# Editing a minibinder against a Bacteroidota LytTR-type protein

The target is an HTH LytTR-type domain-containing protein from Bacteroidota.

Target sequence: MKKFNIFLPTKKGKFGTDLKHVLYFESLGDSDYMVLNNDEKIELLMDVDELEQMLWYHGFFRITKNYLINLESVQLIFPGNNPKIVLENGKEIFVPQNRRTELFKSLEVVYQMQETLC

Starting binder: HIPYIEVLLSILRPYIKAIKAGDSKALSDLKALYNYIKNNRKEYIKELKEKYPWLSDQKLKFLAEDVKEMAQIFIDEAEKQQ

All structures here, and all verdicts on binding, are computed rather than measured.

## Binder helices 1 and 4

Problem: Is the mutant with I16→S, E69→N and E77→G predicted to bind more strongly than the parent sequence, our starting binder?

Solution: No, far more weakly. In the parent, I16 rests against the target's E108, while E69 and E77 form salt bridges with its R100 and K105. The mutant has no reliable pose. Losing both charges is a plausible cause, but no edit is tested alone.

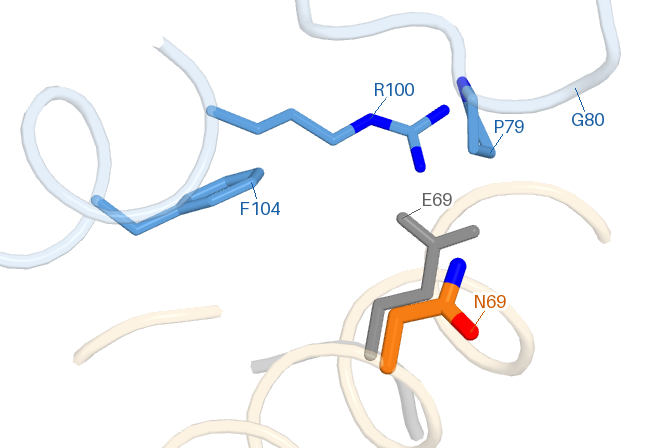
E69→N near the target's P79, R100 and F104, with the old side chain gray, the new one orange and target residues blue. Here and below, any dashes link polar atoms that lie close in one sampled model; a bond that most other predictions lack is treated as absent in the text.

Problem: Where does the mutant with Y4→W, L9→F and I73→L land relative to the parent sequence?

Solution: On par in predicted binding, so the parent stays. W4 adds the target's I77 to its L76 contact, F9 adds E108, and L73 still touches T101 and F104. The binder's I5 loses V74, Q75 and L76, perhaps offsetting what the larger rings gain.

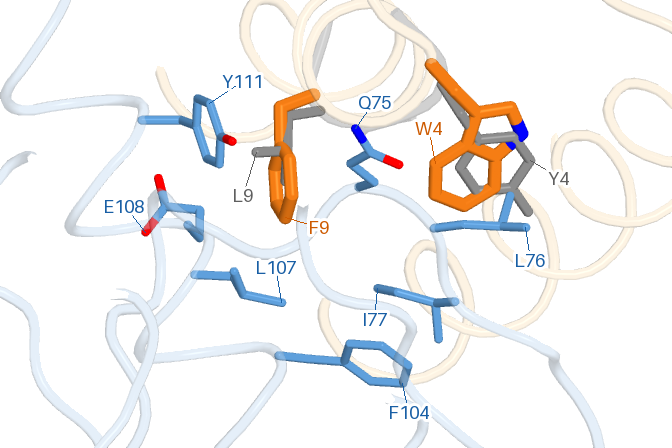
L9→F and Y4→W beside the target's L76, I77, L107 and Y111.

Problem: True or false: Y4→F, I5→P and E79→K together weaken predicted binding.

Solution: True, greatly, and no dependable pose emerges. The parent's Y4 touches the target's L76, its I5 nestles among V74 through I77 and Y111, and its E79 has no steady partner. Proline, which disrupts helices, is the likeliest suspect, though unproven.

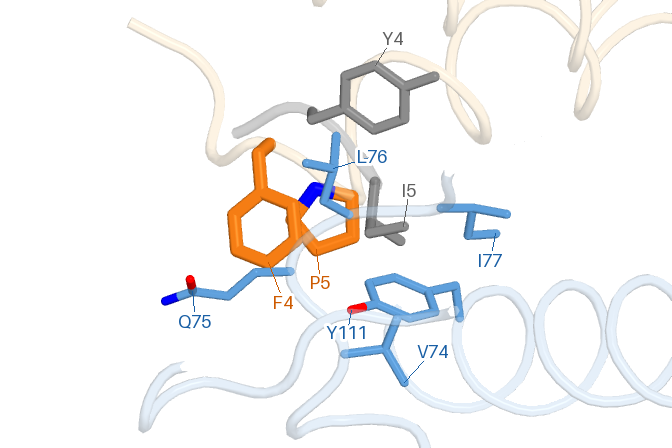
I5→P and Y4→F, overlaid on the parent's pose, near the target's V74 through I77 and Y111.

Problem: Is the mutant with L9→F and D66→N expected to bind more tightly than the parent sequence?

Solution: No, about as tightly, and it is set aside. N66 trades packing against the target's I77 and P79 for a hydrogen bond to I77's backbone. F9 again adds E108 while the binder's I5 loses the same partners, suggesting that the ring shifts helix 1.

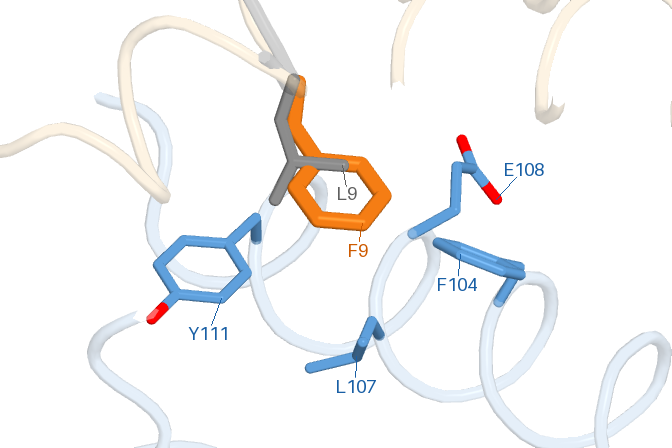
L9→F among the target's F104, L107, E108 and Y111.

## Around the target's E108 and E115

Problem: Is K17→R a favourable edit?

Solution: It is predicted to be neutral and is not kept. K17, on helix 1, has no lasting target contact, whereas R17 forms a salt bridge with the target's E115. Such a peripheral ion pair may be worth little in competition with water.

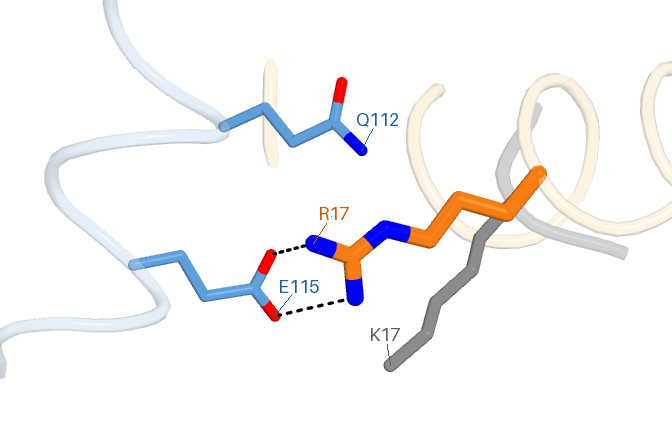
K17→R near the target's Q112 and E115.

Problem: Is the M70→V mutant a stronger binder than the parent sequence?

Solution: No, it is predicted to be weaker. From helix 4, M70 spans the target's F104 and E108, but the shorter valine reaches only F104. The binder's L8, L9 and R13 gain contacts, while I16 and K20 lose E108 and I73 loses F104. Methionine's length appears to keep its neighbours seated.

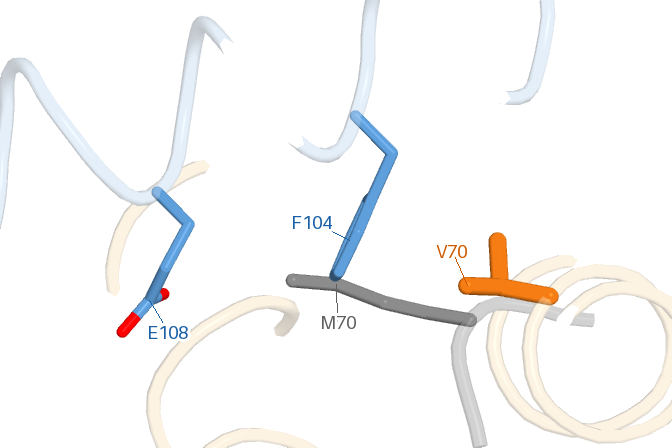
M70→V beside the target's F104 and E108.

Problem: Where does the mutant with K20→R and E69→K land relative to the parent sequence?

Solution: Far below it in the prediction, without a trustworthy pose. The parent's K20 pairs with the target's E108 and hydrogen-bonds to Q112, roles arginine could fill. E69→K looks more suspect, since it puts a positive charge opposite the target's R100.

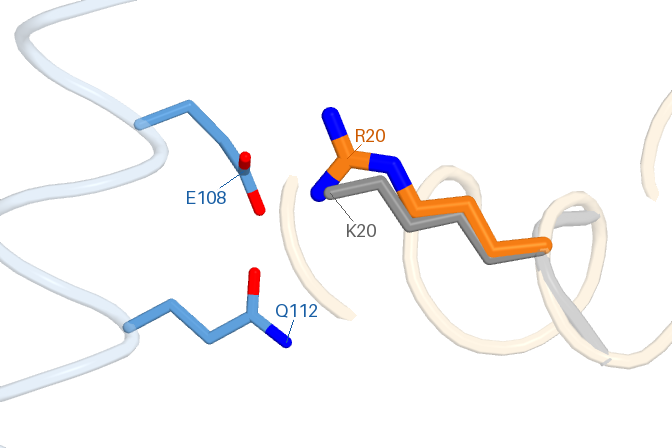
K20→R, overlaid on the parent's pose, near the target's E108 and Q112.

Problem: True or false: I16→V, K59→D and F62→Y together weaken predicted binding.

Solution: True, by a wide margin, and the pose is uncertain. In the parent, I16 meets the target's E108, K59 grazes L76, and F62 lies against L76, F78 and P79. That greasy patch may resist tyrosine's hydroxyl, but the shortened side chain or reversed charge could also be responsible.

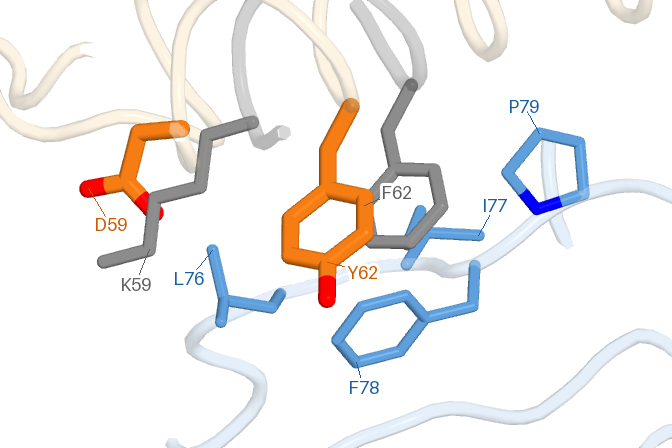
F62→Y and K59→D beside the target's L76 through P79.

## The target's K105, Y111 and P79

Problem: Is the E77→Y mutant expected to bind more tightly than the parent sequence?

Solution: No, much less tightly. Tyrosine still leans on the target's K105 from helix 4, but the salt bridge is gone. The negative charge seems to matter more than the packing.

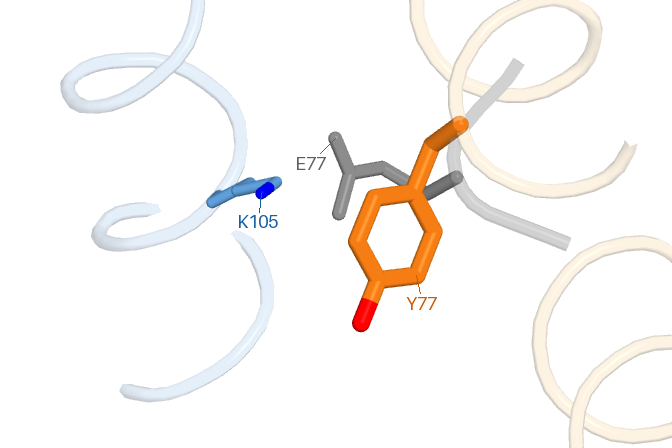
E77→Y next to the target's K105.

Problem: Is E6→K a favourable edit?

Solution: Yes, predicted binding improves, and this mutant becomes the parent sequence. Both side chains lie against the target's Y111, so the contacts do not explain the gain. A positive charge may better suit a target helix carrying E108 and E115.

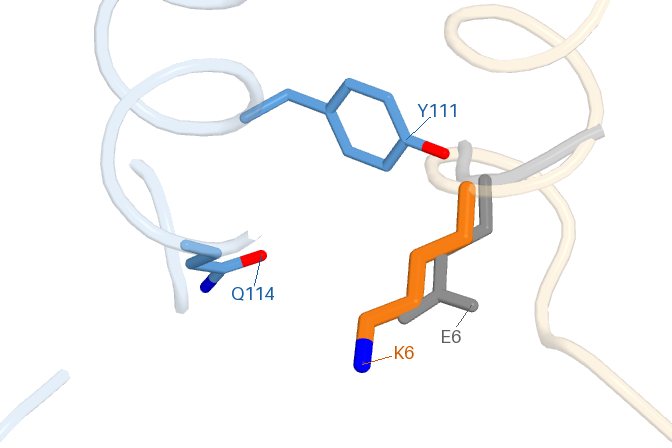
E6→K near the target's Y111 and Q114.

Problem: Is the E77→K mutant a stronger binder than the parent sequence?

Solution: No, it is predicted to be far weaker. The salt bridge to the target's K105 disappears, and the lysine only brushes T101 and K105. Like charges probably repel, although the tyrosine result suggests that losing the acid is costly enough.

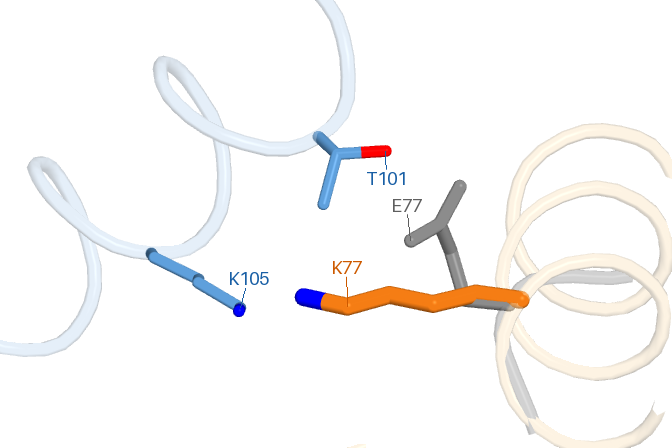
E77→K near the target's T101 and K105, with the old binder overlaid on the new pose.

Problem: Where does the D66→E mutant land relative to the parent sequence?

Solution: On par in the prediction, so D66 stays. The longer acid keeps the target's I77 and P79 and adds a salt bridge to R100. On helix 1, Y4, L8 and L9 gain contacts, but R13 and K20 lose their salt bridges and I16 leaves the target's E108. The changes apparently cancel.

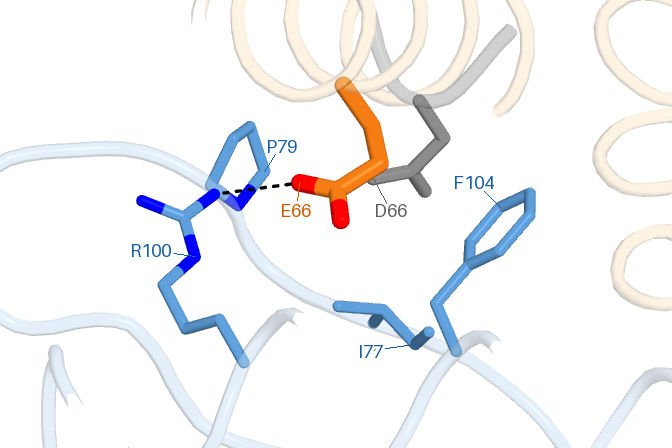
D66→E among the target's I77, P79, R100 and F104.

## Along the target's helical face

Problem: True or false: K6→R, K20→R and I73→V together weaken predicted binding.

Solution: False, they strengthen it, and all are carried forward. R6 keeps the target's Y111 and adds a hydrogen bond to Q114. R20 keeps the E108 salt bridge and restores a hydrogen bond to Q112. V73 adds K105 to T101 and F104, and the binder's E69 now touches F104. Arginine's reach and valine's compactness may both help, but the credit cannot be divided.

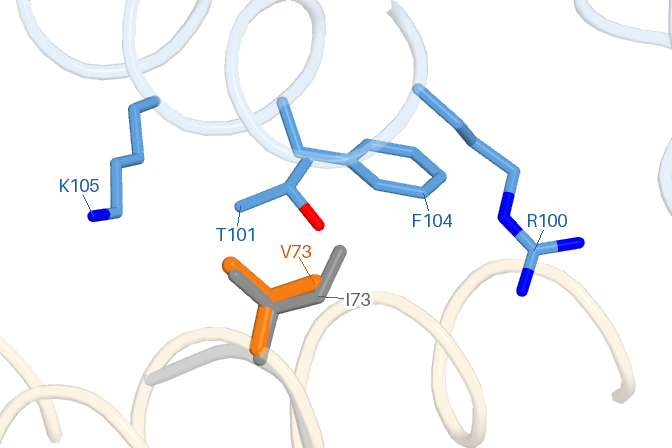
I73→V near the target's T101, F104 and K105.

Problem: Is the mutant with L9→M, R20→M and F74→K expected to bind more tightly than the parent sequence?

Solution: No, less tightly. M9 adds the target's L107, but M20 gives up the E108 salt bridge and Q112 hydrogen bond. K74 pairs with E108 at the cost of phenylalanine's packing across F104, K105 and E108. The binder's I5 and E69 also shed contacts. The new ion pair seemingly cannot cover these losses.

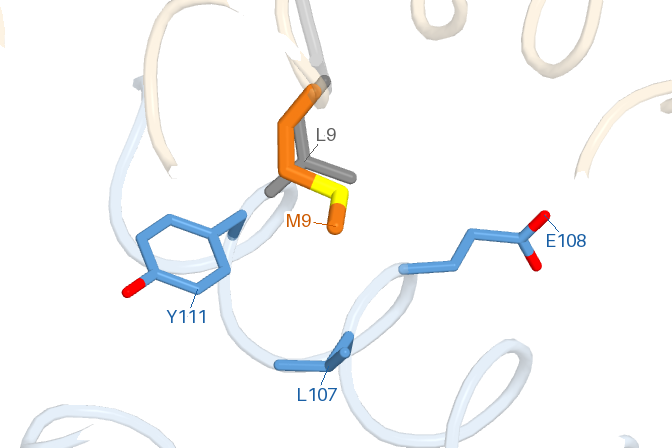
L9→M beside the target's L107, E108 and Y111.

Problem: Are V7→A and R13→Q favourable together?

Solution: Yes, predicted binding improves, giving a new parent sequence. Position 7 has no steady target contact either way. R13 touches the target's Q112 and pairs with E115, whereas Q13 lies against E108, hydrogen-bonding to its side chain and backbone. The binder's E69 also gains the target's P79. Glutamine's close fit is the likelier explanation, though it is not isolated.

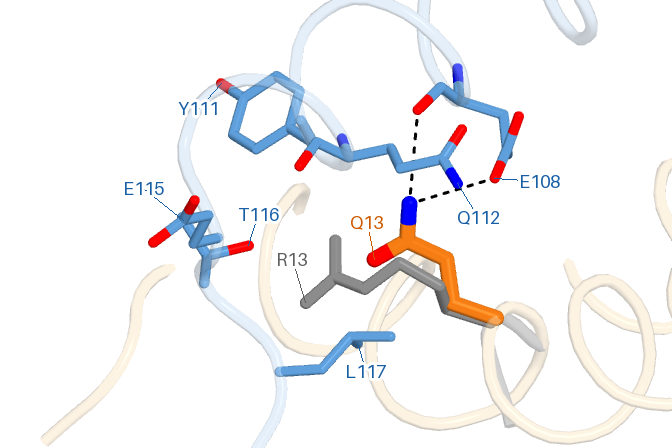
R13→Q near the target's E108, Q112 and E115.

## The target's strand and loop, V74 to G80

Problem: Is the I5→F mutant a stronger binder than the parent sequence?

Solution: No, it is predicted to be far weaker, with no convincing pose. I5 fits among the target's V74, Q75, I77 and Y111. The site appears particular about shape, and a rigid ring is probably too bulky.

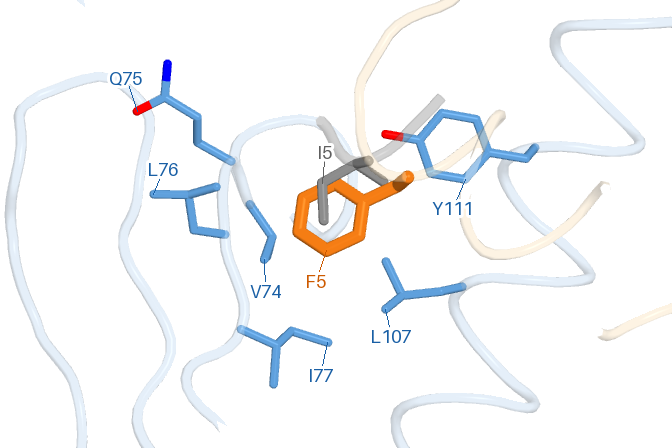
I5→F among the target's V74, Q75, I77 and Y111.

Problem: Where does the E69→R mutant land relative to the parent sequence?

Solution: Far below it in the prediction, with no reliable pose. E69 pairs with the target's R100, hydrogen-bonds to G80's backbone and touches P79 and F104. Together with the mutants carrying asparagine or lysine here, this suggests that the site needs an acid.

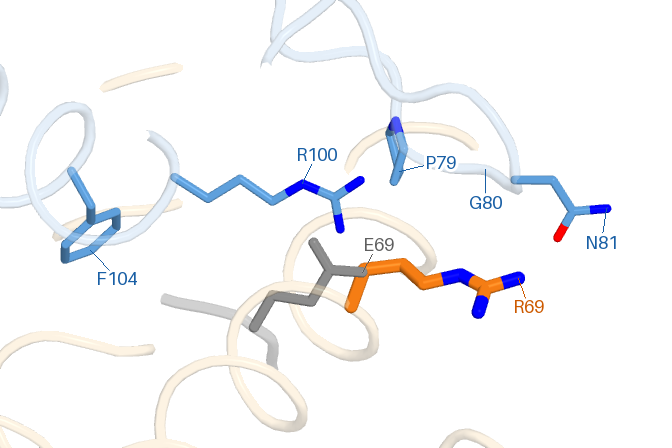
E69→R near the target's P79, G80, R100 and F104.

## What this target wants

The best design carries E6→R, V7→A, R13→Q, K20→R and I73→V. It has a confidently modelled interface and is predicted to bind far better than the starting binder.

Final binder: HIPYIRALLSILQPYIKAIRAGDSKALSDLKALYNYIKNNRKEYIKELKEKYPWLSDQKLKFLAEDVKEMAQVFIDEAEKQQ

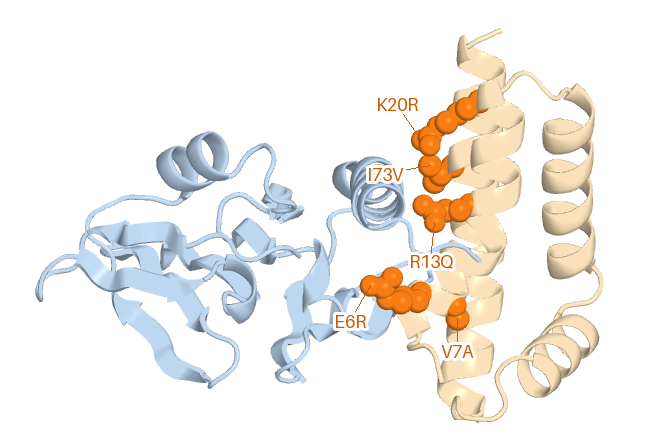
The final complex, with the target pale blue, the binder pale orange and side chains that differ from the start as orange spheres.

On helix 4, the predictions favor glutamates at 69 and 77, facing the target's R100 and K105, and a long hydrophobic side chain at 70 against F104. The best design also keeps F62 on the target's L76, F78 and P79, with V73 and F74 near F104 and K105, though these positions are only tested in combinations.

On helix 1, they favor isoleucine at 5 and a positive residue at 6, beside the target's Y111. With less certainty, they favor Q13 and R20 hydrogen-bonding or pairing with the target's E108, and I16 resting against it.

The predictions argue against removing or reversing the charge at 69 or 77, putting phenylalanine or probably proline at 5, and shortening M70 to valine. Larger rings at 4 and 9, and extra salt bridges from 17 or 66, bring no predicted gain.